Designing a minibinder against an L,D-TPase catalytic domain-containing protein

The target is an L,D-TPase catalytic domain-containing protein, and the sequence used here may be a single domain of it. Its site consists mostly of strands, with some helix and loop, and mixes nonpolar side chains with charged ones.

Target sequence: MLLFSVLIFIFSFNNAFAYETADLVIVIKSKRVMFLMKEGKILKAYRVALGKNPSGRKTSQGDGKTPEGRYYIVGRNPNSSFYKALKISYPNEKDIEQAARLKVNPGGGIMIHGLSKKVEYLGKYHIIDDWTEGCIAVTNEEMDEIWRMVPDGTTIEILP

Starting minibinder, 64 residues: MIEILPKKIKYKELNLDEAQGTIKVDDLSIYTQDEEKDGKKYRKYIVVEGPGENISVFILIFKL

The two are predicted to dock like this:
Amino acid sequence: MLLFSVLIFIFSFNNAFAYETADLVIVIKSKRVMFLMKEGKILKAYRVALGKNPSGRKTSQGDGKTPEGRYYIVGRNPNSSFYKALKISYPNEKDIEQAARLKVNPGGGIMIHGLSKKVEYLGKYHIIDDWTEGCIAVTNEEMDEIWRMVPDGTTIEILP
Amino acid sequence: MIEILPKKIKYKELNLDEAQGTIKVDDLSIYTQDEEKDGKKYRKYIVVEGPGENISVFILIFKL
Repeated sequence: MLLFSVLIFIFSFNNAFAYETADLVIVIKSKRVMFLMKEGKILKAYRVALGKNPSGRKTSQGDGKTPEGRYYIVGRNPNSSFYKALKISYPNEKDIEQAARLKVNPGGGIMIHGLSKKVEYLGKYHIIDDWTEGCIAVTNEEMDEIWRMVPDGTTIEILP
Repeated sequence: MIEILPKKIKYKELNLDEAQGTIKVDDLSIYTQDEEKDGKKYRKYIVVEGPGENISVFILIFKL
């Protein structure tokens, strides 16, 4: 009975905490992985696709790069052409300073988002390539989970 | 304060005997190994990617 209760708790933890909220999101670009964190615990991990030019931090509009640095979730779009989207606060102060030195537009509109209707059928296979213009892409099922678990204002750290 | 130290180590350098807890997501296996050094507590996640012989490993370390 005690062992059965422990197993139920483990399975319930995976299922029952679908609505537990993250206090930190970590993206490791070199590993194409995103973690949802709470008080130092990994709640969820996802494989992600990045911008089509994934090496190096984003410096300018149209460079196809995913940002690197510390940002925040600052908005959400439930009716995105990519299913649902969470807006990341790119550019930050460092990005703006760098863009000014380079005399370029740093861009914006960097999101965590799902898959468009045309490519939804790929599911997890979407990650074979980095295909975005700089956003971080997941499946639509994964995006629903992220939508519920990541409040506005949550810190996101995007690492090389 | 959270420090993230992604380190590449080979599978043969990996010691999982003292790992606590396992989370499996897709091709990821995530092991937790809490440590204490100089009176400070750390949570270390050992993240193993892929099955079989072609794995990669990296470590996330959080100061508690």

All structures here are computer models, and the binding effects are predicted from them, not measured. Each mutant is made from, and compared with, the best design so far, called the template. Mutations are always in the binder. The starting design, which is the first template, has no reliably modelled position on the target.

1. V25L and S56R together are predicted to be strongly beneficial. The binder now takes up a definite position. Leu25, in its second strand, rests against the target's Ala45, Tyr46 and Arg47, while Arg56, in its fifth, makes a backbone hydrogen bond to target Lys31. Leucine reaches one carbon farther than valine and may fill this surface better, although the two contributions cannot be separated. This mutant becomes the template.

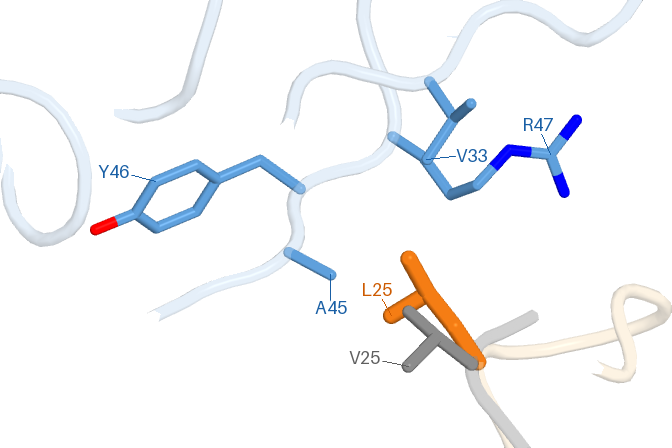
V25L near target Val33, Ala45, Tyr46 and Arg47, with the old binder superimposed on the new pose (old side chain gray, new one orange, target residues blue). Each close-up shows one of several predicted models, with close polar atoms joined by dashes; only those that persist from model to model count as bonds in the text.

2. The pair L25F and D27Q is predicted to be strongly deleterious. No dependable complex remains. In the template, Leu25 covers the target's Ala45 to Arg47, and the binder's loop residue Asp27 forms a salt bridge with that arginine. Phenylalanine may be too bulky, and glutamine lacks the negative charge, so either could be responsible. Neither is kept.

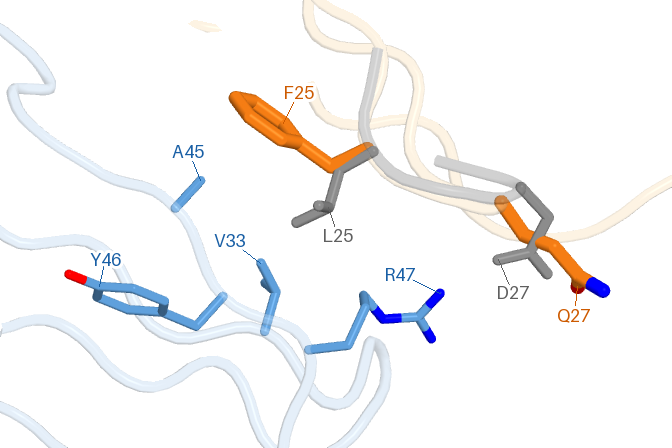
L25F and D27Q overlaid on the template's pose, near target Val33, Ala45, Tyr46 and Arg47.

3. Combining Y45E with L60K is also predicted to be strongly deleterious. Tyr45, in the binder's fourth strand, ordinarily lies against target Met37, Gly40 and Ile42 and hydrogen-bonds to the backbone of the last two. Leu60, in the fifth, meets target Ile26, Ile28 and Phe35. Burying charges on these largely nonpolar surfaces is probably costly. The mutant cannot be placed with confidence and is dropped.

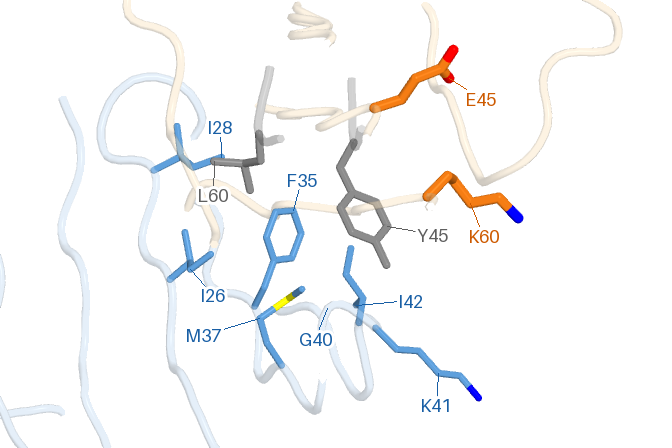
Y45E and L60K overlaid on the template's pose, with target Ile26, Ile28, Phe35, Met37 and Ile42.

4. On its own, L25D is predicted to be strongly deleterious. The leucine's packing on target Ala45, Tyr46 and Arg47 gives way to an uncertain binding mode. Aspartate might seem a natural partner for the arginine, but a nearby charge apparently cannot replace nonpolar contact. Leu25 stays.

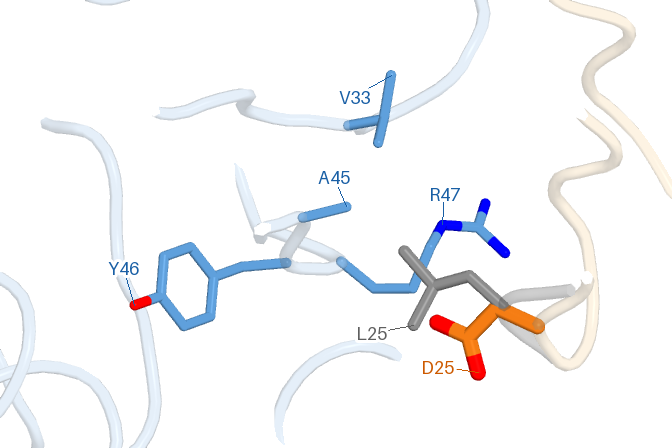
L25D overlaid on the template's pose, beside target Val33, Ala45, Tyr46 and Arg47.

5. For D27S, the prediction is again strongly deleterious. Serine cannot keep the aspartate's salt bridge to target Arg47, and the binder no longer docks convincingly. This single mutation suggests that the loop's negative charge helps position the binder, and that losing it could have sufficed to undermine mutant 2. Asp27 is retained.

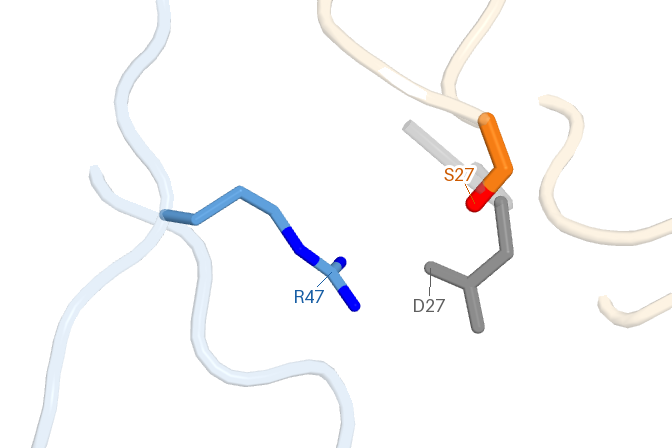
D27S beside target Arg47.

6. L5E is predicted to be beneficial. Neither leucine nor glutamate makes a persistent contact with the target from this position in the binder's first strand, so the contacts do not explain the gain. Glu5 enters the template.

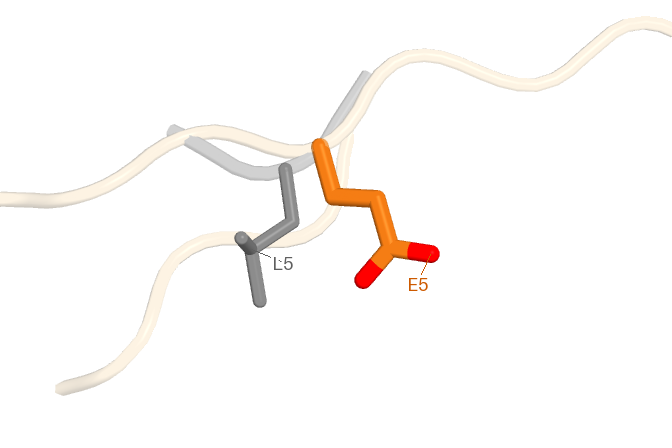
L5E, with no target residue close enough to be drawn.

7. At the neighboring position, P6Y is predicted to be beneficial. Proline only grazes target Leu159, whereas tyrosine packs against both Leu159 and Pro160 at the end of the target chain. The broad ring plausibly buries enough nonpolar surface to outweigh a contact lost between binder Phe62 and target Ile26. Tyr6 is carried forward.

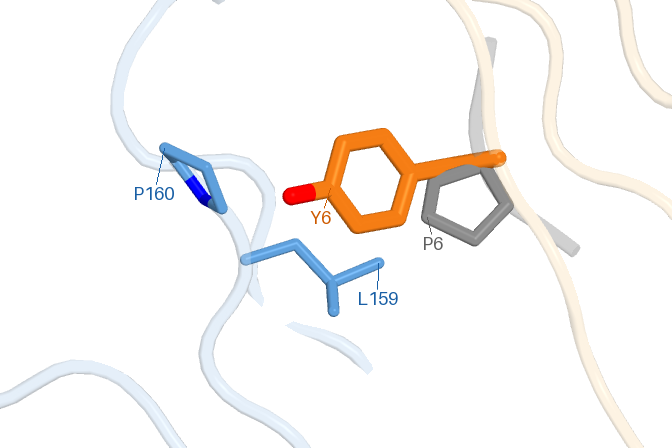
P6Y with target Leu159 and Pro160.

8. The double mutation L25A and Y45G is predicted to be strongly deleterious. Alanine shortens the side chain that covers target Ala45 to Arg47, and glycine removes the ring that meets target Met37 and Ile42. With both patches stripped, the model finds no trustworthy arrangement, though the share of each is unknown. The template stands.

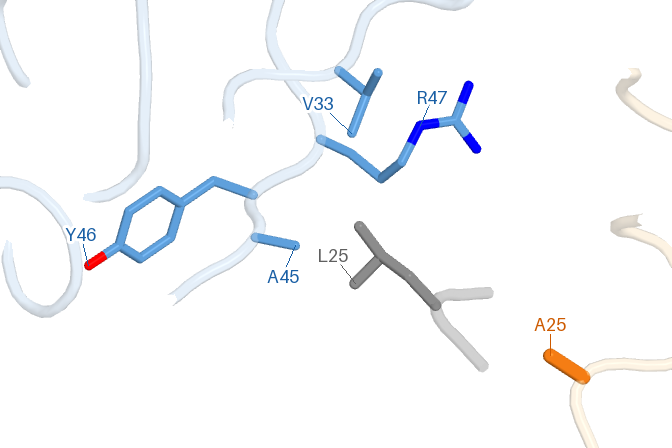
L25A overlaid on the template's pose, near target Val33, Ala45, Tyr46 and Arg47.

9. I30R with R56Q is predicted to have a strongly deleterious effect. In the template, Ile30 in the third strand touches target Phe35, and Arg56 has its backbone hydrogen bond to target Lys31. The mutant has no well-defined placement and is discarded. A charge in place of the nonpolar partner of Phe35 is a plausible cause, but R56Q may contribute.

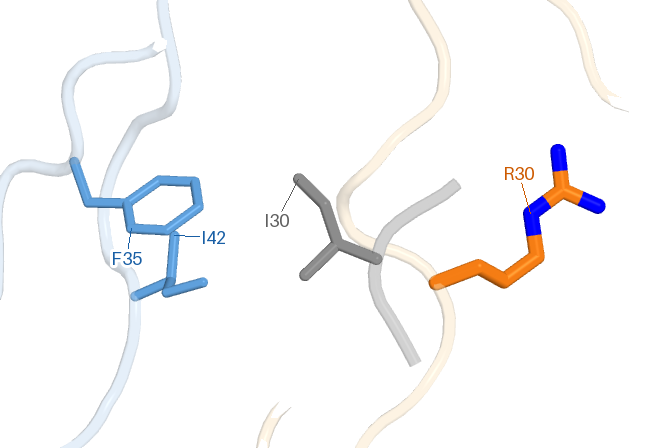
I30R overlaid on the template's pose, with target Phe35 and Ile42.

10. Together, K10P and I23M are predicted to be beneficial. Position 10, in the binder's first strand, has no lasting target contact before or after. Met23, in the second, lies against target Ile42 just as isoleucine does, while binder Glu49 gives up a salt bridge to target Arg47. These contacts offer no clear explanation, and neither mutation can be credited alone. Both join the template.

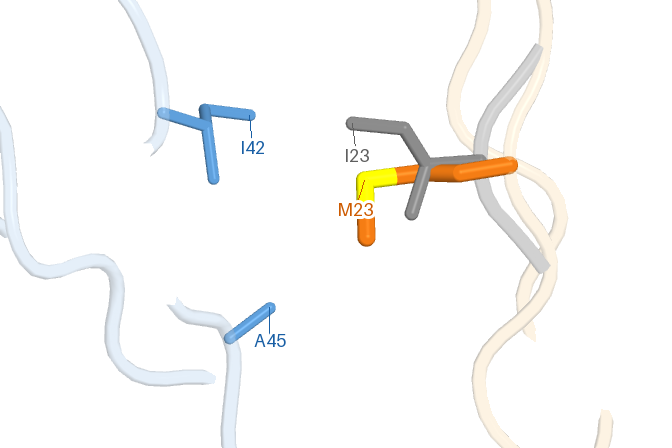
I23M with target Ile42 and Ala45.

11. R43Y is predicted to be strongly deleterious. Arg43, in the binder's fourth strand, only brushes target Glu39, Gly40 and Lys41, and tyrosine settles onto the last two. Although new contacts also form elsewhere, binder Ile2 leaves target Glu39, and binder Tyr6 and Lys8 both release target Pro160. Closer local packing seems to come at the expense of the wider fit, and Arg43 is kept.

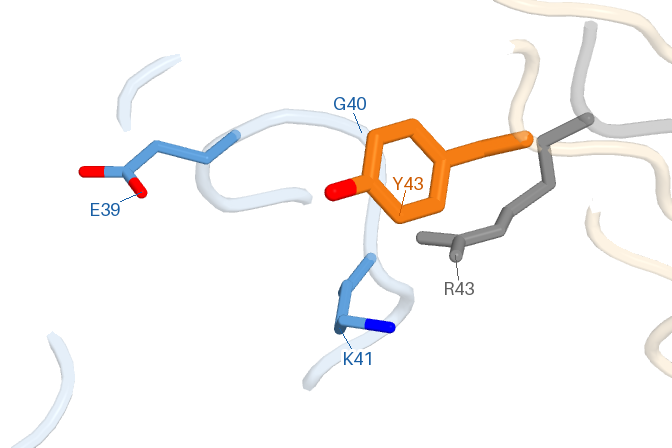
R43Y beside target Glu39, Gly40 and Lys41.

12. A strongly deleterious effect is predicted for L25E. Glutamate keeps contact with target Ala45 but abandons Tyr46 and Arg47 for a salt bridge with target Lys44. The binder shifts, losing its hold on target Pro160 and bringing its own Asp26 near the like charge of target Glu142. As with aspartate, an acid appears to be a poor substitute for leucine's packing. The mutation is rejected.

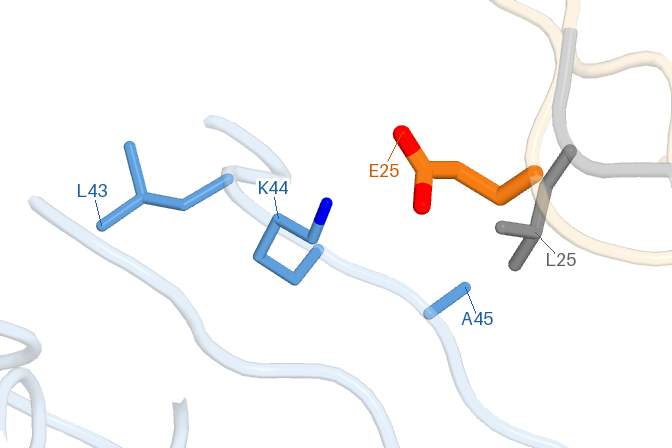
L25E near target Leu43, Lys44 and Ala45, with the old binder superimposed on the new pose.

13. L28M and L60I are jointly predicted to be strongly deleterious. Leu28, in the binder's third strand, spans target Val33 and Arg47, but methionine keeps only Val33. Ile60 retains target Phe35 while exchanging Ile26 for Ile28, and binder Tyr6 loses target Leu159 and Pro160. Both replacements are nonpolar, which suggests that shape matters at one or both positions. Neither is adopted.

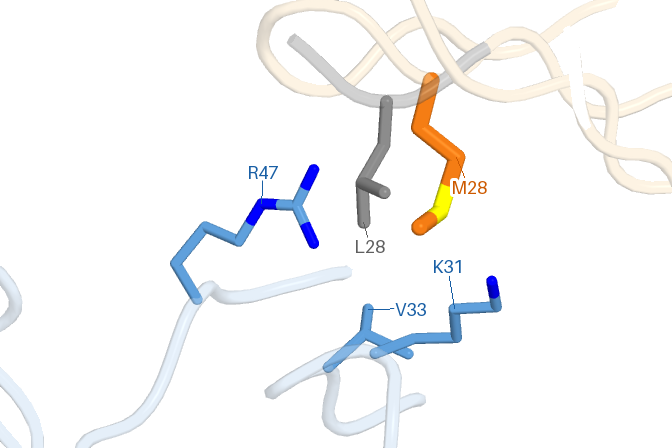
L28M with target Lys31, Val33 and Arg47.

14. Y45Q is predicted to be strongly deleterious. Glutamine preserves the hydrogen bonds to the backbone of target Gly40 and Ile42 and packs along that stretch, but no longer meets target Met37. The binder's N-terminal contacts also rearrange, with those to target Pro160 lost. Hydrogen bonding alone seems insufficient here, and Tyr45 remains.

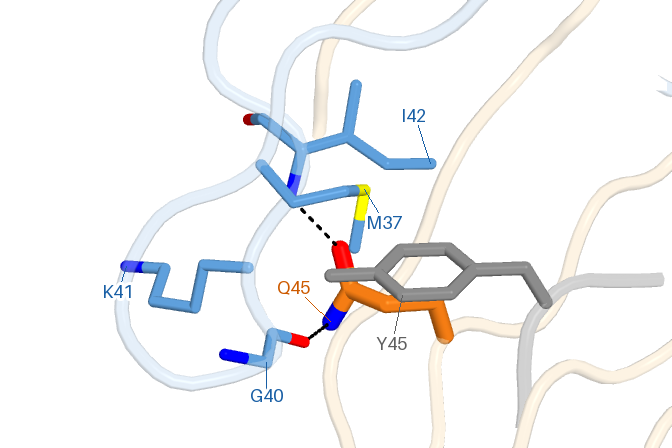
Y45Q with target Met37, Gly40, Lys41 and Ile42.

15. The mutant carrying Y45R and F58L is predicted to be strongly deleterious. Arginine puts a charge where tyrosine covers target Met37 and Ile42. Leucine replaces a fifth-strand ring that reaches target Ile28, Lys31 and Leu159. Losing either aromatic surface could explain why no reliable complex emerges. The template is unchanged.

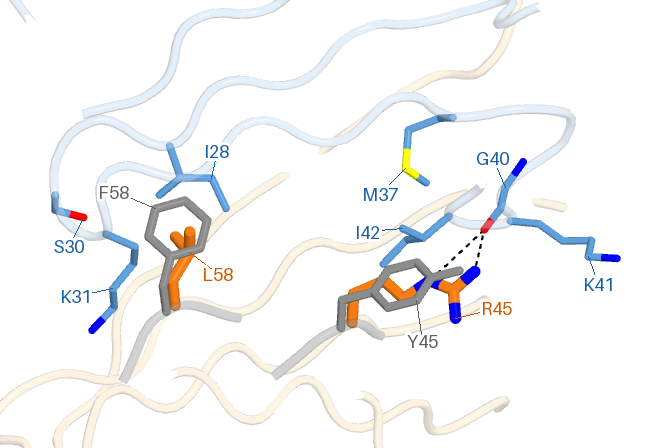
Y45R and F58L overlaid on the template's pose, with target Ile28, Lys31, Met37 and Ile42.

16. K8V is predicted to be essentially neutral. Lys8, in the binder's first strand, hydrogen-bonds to the backbone of target Pro160, whereas valine makes no consistent contact. That bond therefore seems to add little, perhaps because water competes for it. With no clear gain, the template keeps lysine.

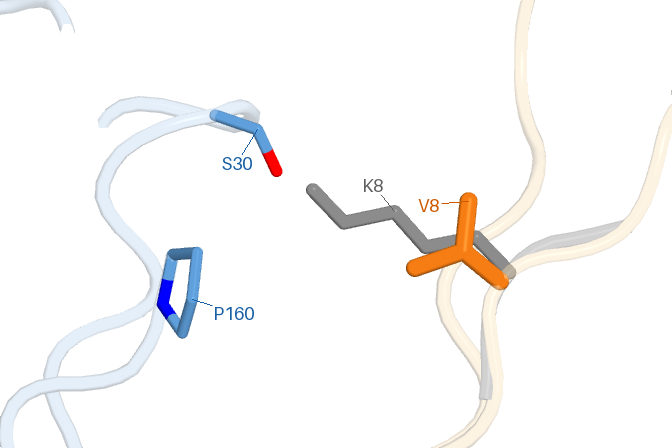
K8V near target Ser30 and Pro160.

17. Pairing Y6V with R43E is predicted to be strongly deleterious. Valine still touches target Leu159 but misses Pro160, while Glu43 turns the arginine's glancing contact into packing and a salt bridge with target Lys41. The new charge pair does not rescue the mutant, and the harm could come from either position. Both mutations are set aside.

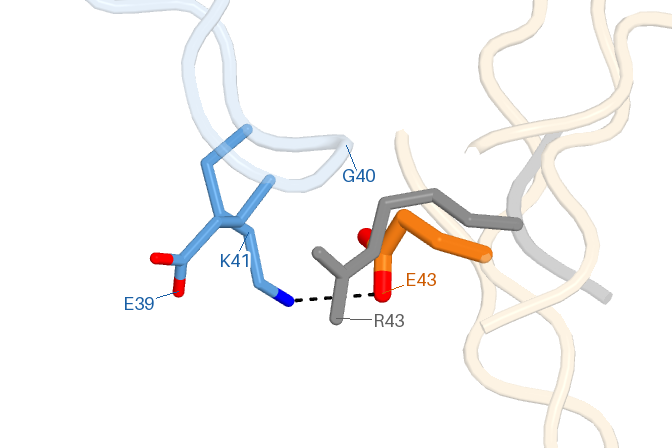
R43E beside target Glu39, Gly40 and Lys41.

18. Y45L is predicted to be deleterious, though less so than Y45Q. Leucine keeps the packing on target Met37 and Ile42 but loses the hydrogen bonds to the target backbone. Among other rearrangements, binder Phe62 leaves target Leu24 and Gly40. The comparison with glutamine suggests that nonpolar packing matters more here, and that tyrosine is favored because the hydrogen bonds accompany it. Tyr45 is retained.

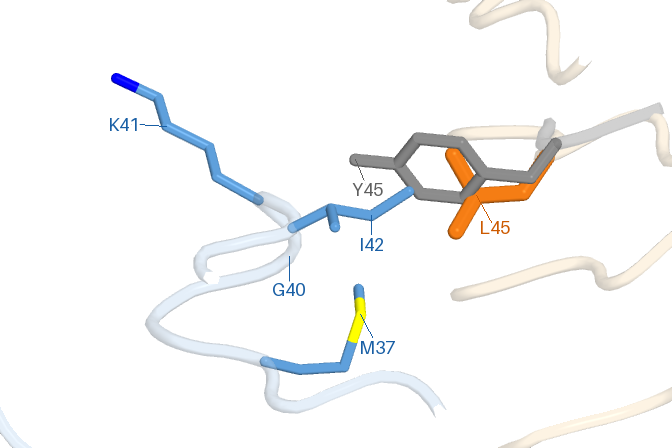
Y45L with target Met37, Gly40, Lys41 and Ile42.

19. For L28W, the predicted effect is strongly deleterious. Tryptophan keeps the leucine's contacts with target Val33 and Arg47 and adds Lys31. However, binder Arg56 now lies near the like charge of that lysine, and binder Tyr6 loses target Leu159 and Pro160. The large ring probably disturbs the fit of the whole binder, so Leu28 stays.

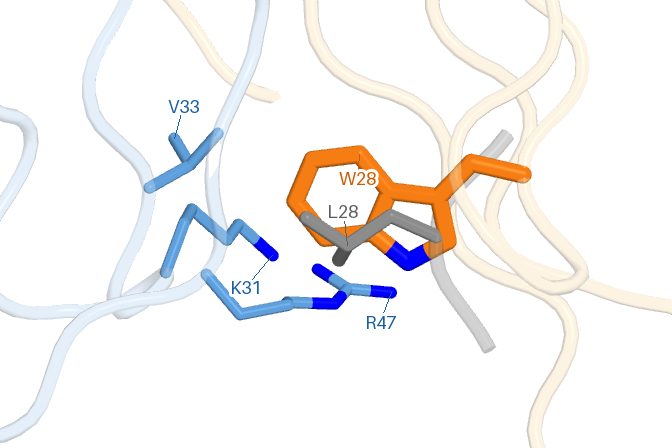
L28W with target Lys31, Val33 and Arg47.

The best design overall is mutant 10, which carries L5E, P6Y, K10P, I23M, V25L and S56R. It is predicted to be far better than the starting design, and its interface is modelled with confidence.

Final sequence: MIEIEYKKIPYKELNLDEAQGTMKLDDLSIYTQDEEKDGKKYRKYIVVEGPGENIRVFILIFKL

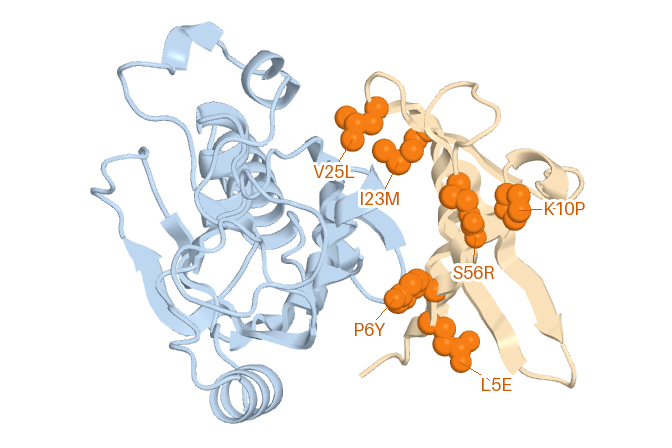
The whole final complex, with the target pale blue, the binder pale orange and side chains that differ from the start as orange spheres.

Against this target, the predictions favor binder strands bearing closely fitted, mainly nonpolar side chains. Position 25 favors leucine against target Ala45 to Arg47, with Asp27 nearby to pair with the arginine. Position 45 favors tyrosine, which covers target Met37 and Ile42 and hydrogen-bonds to the target backbone. Tyrosine at position 6 extends the interface to target Leu159 and Pro160, and leucine suits position 28, next to target Val33.

Binder Ile30, Phe58, Leu60 and Phe62 cover the nonpolar surface around target Leu24, Ile26, Ile28 and Phe35, while binder Glu49 and Arg56 engage target Lys31, although no single mutation tests these roles. Glu5 and the combination of Pro10 and Met23 are favored for reasons the contacts do not reveal, and position 8 tolerates valine.

The predictions argue against placing charges at the nonpolar packing positions, removing the acid at 27, or introducing aromatic bulk at 28 or 43. An added local contact, even a salt bridge, is no assurance of better predicted binding, and has to be weighed against what changes across the rest of the interface.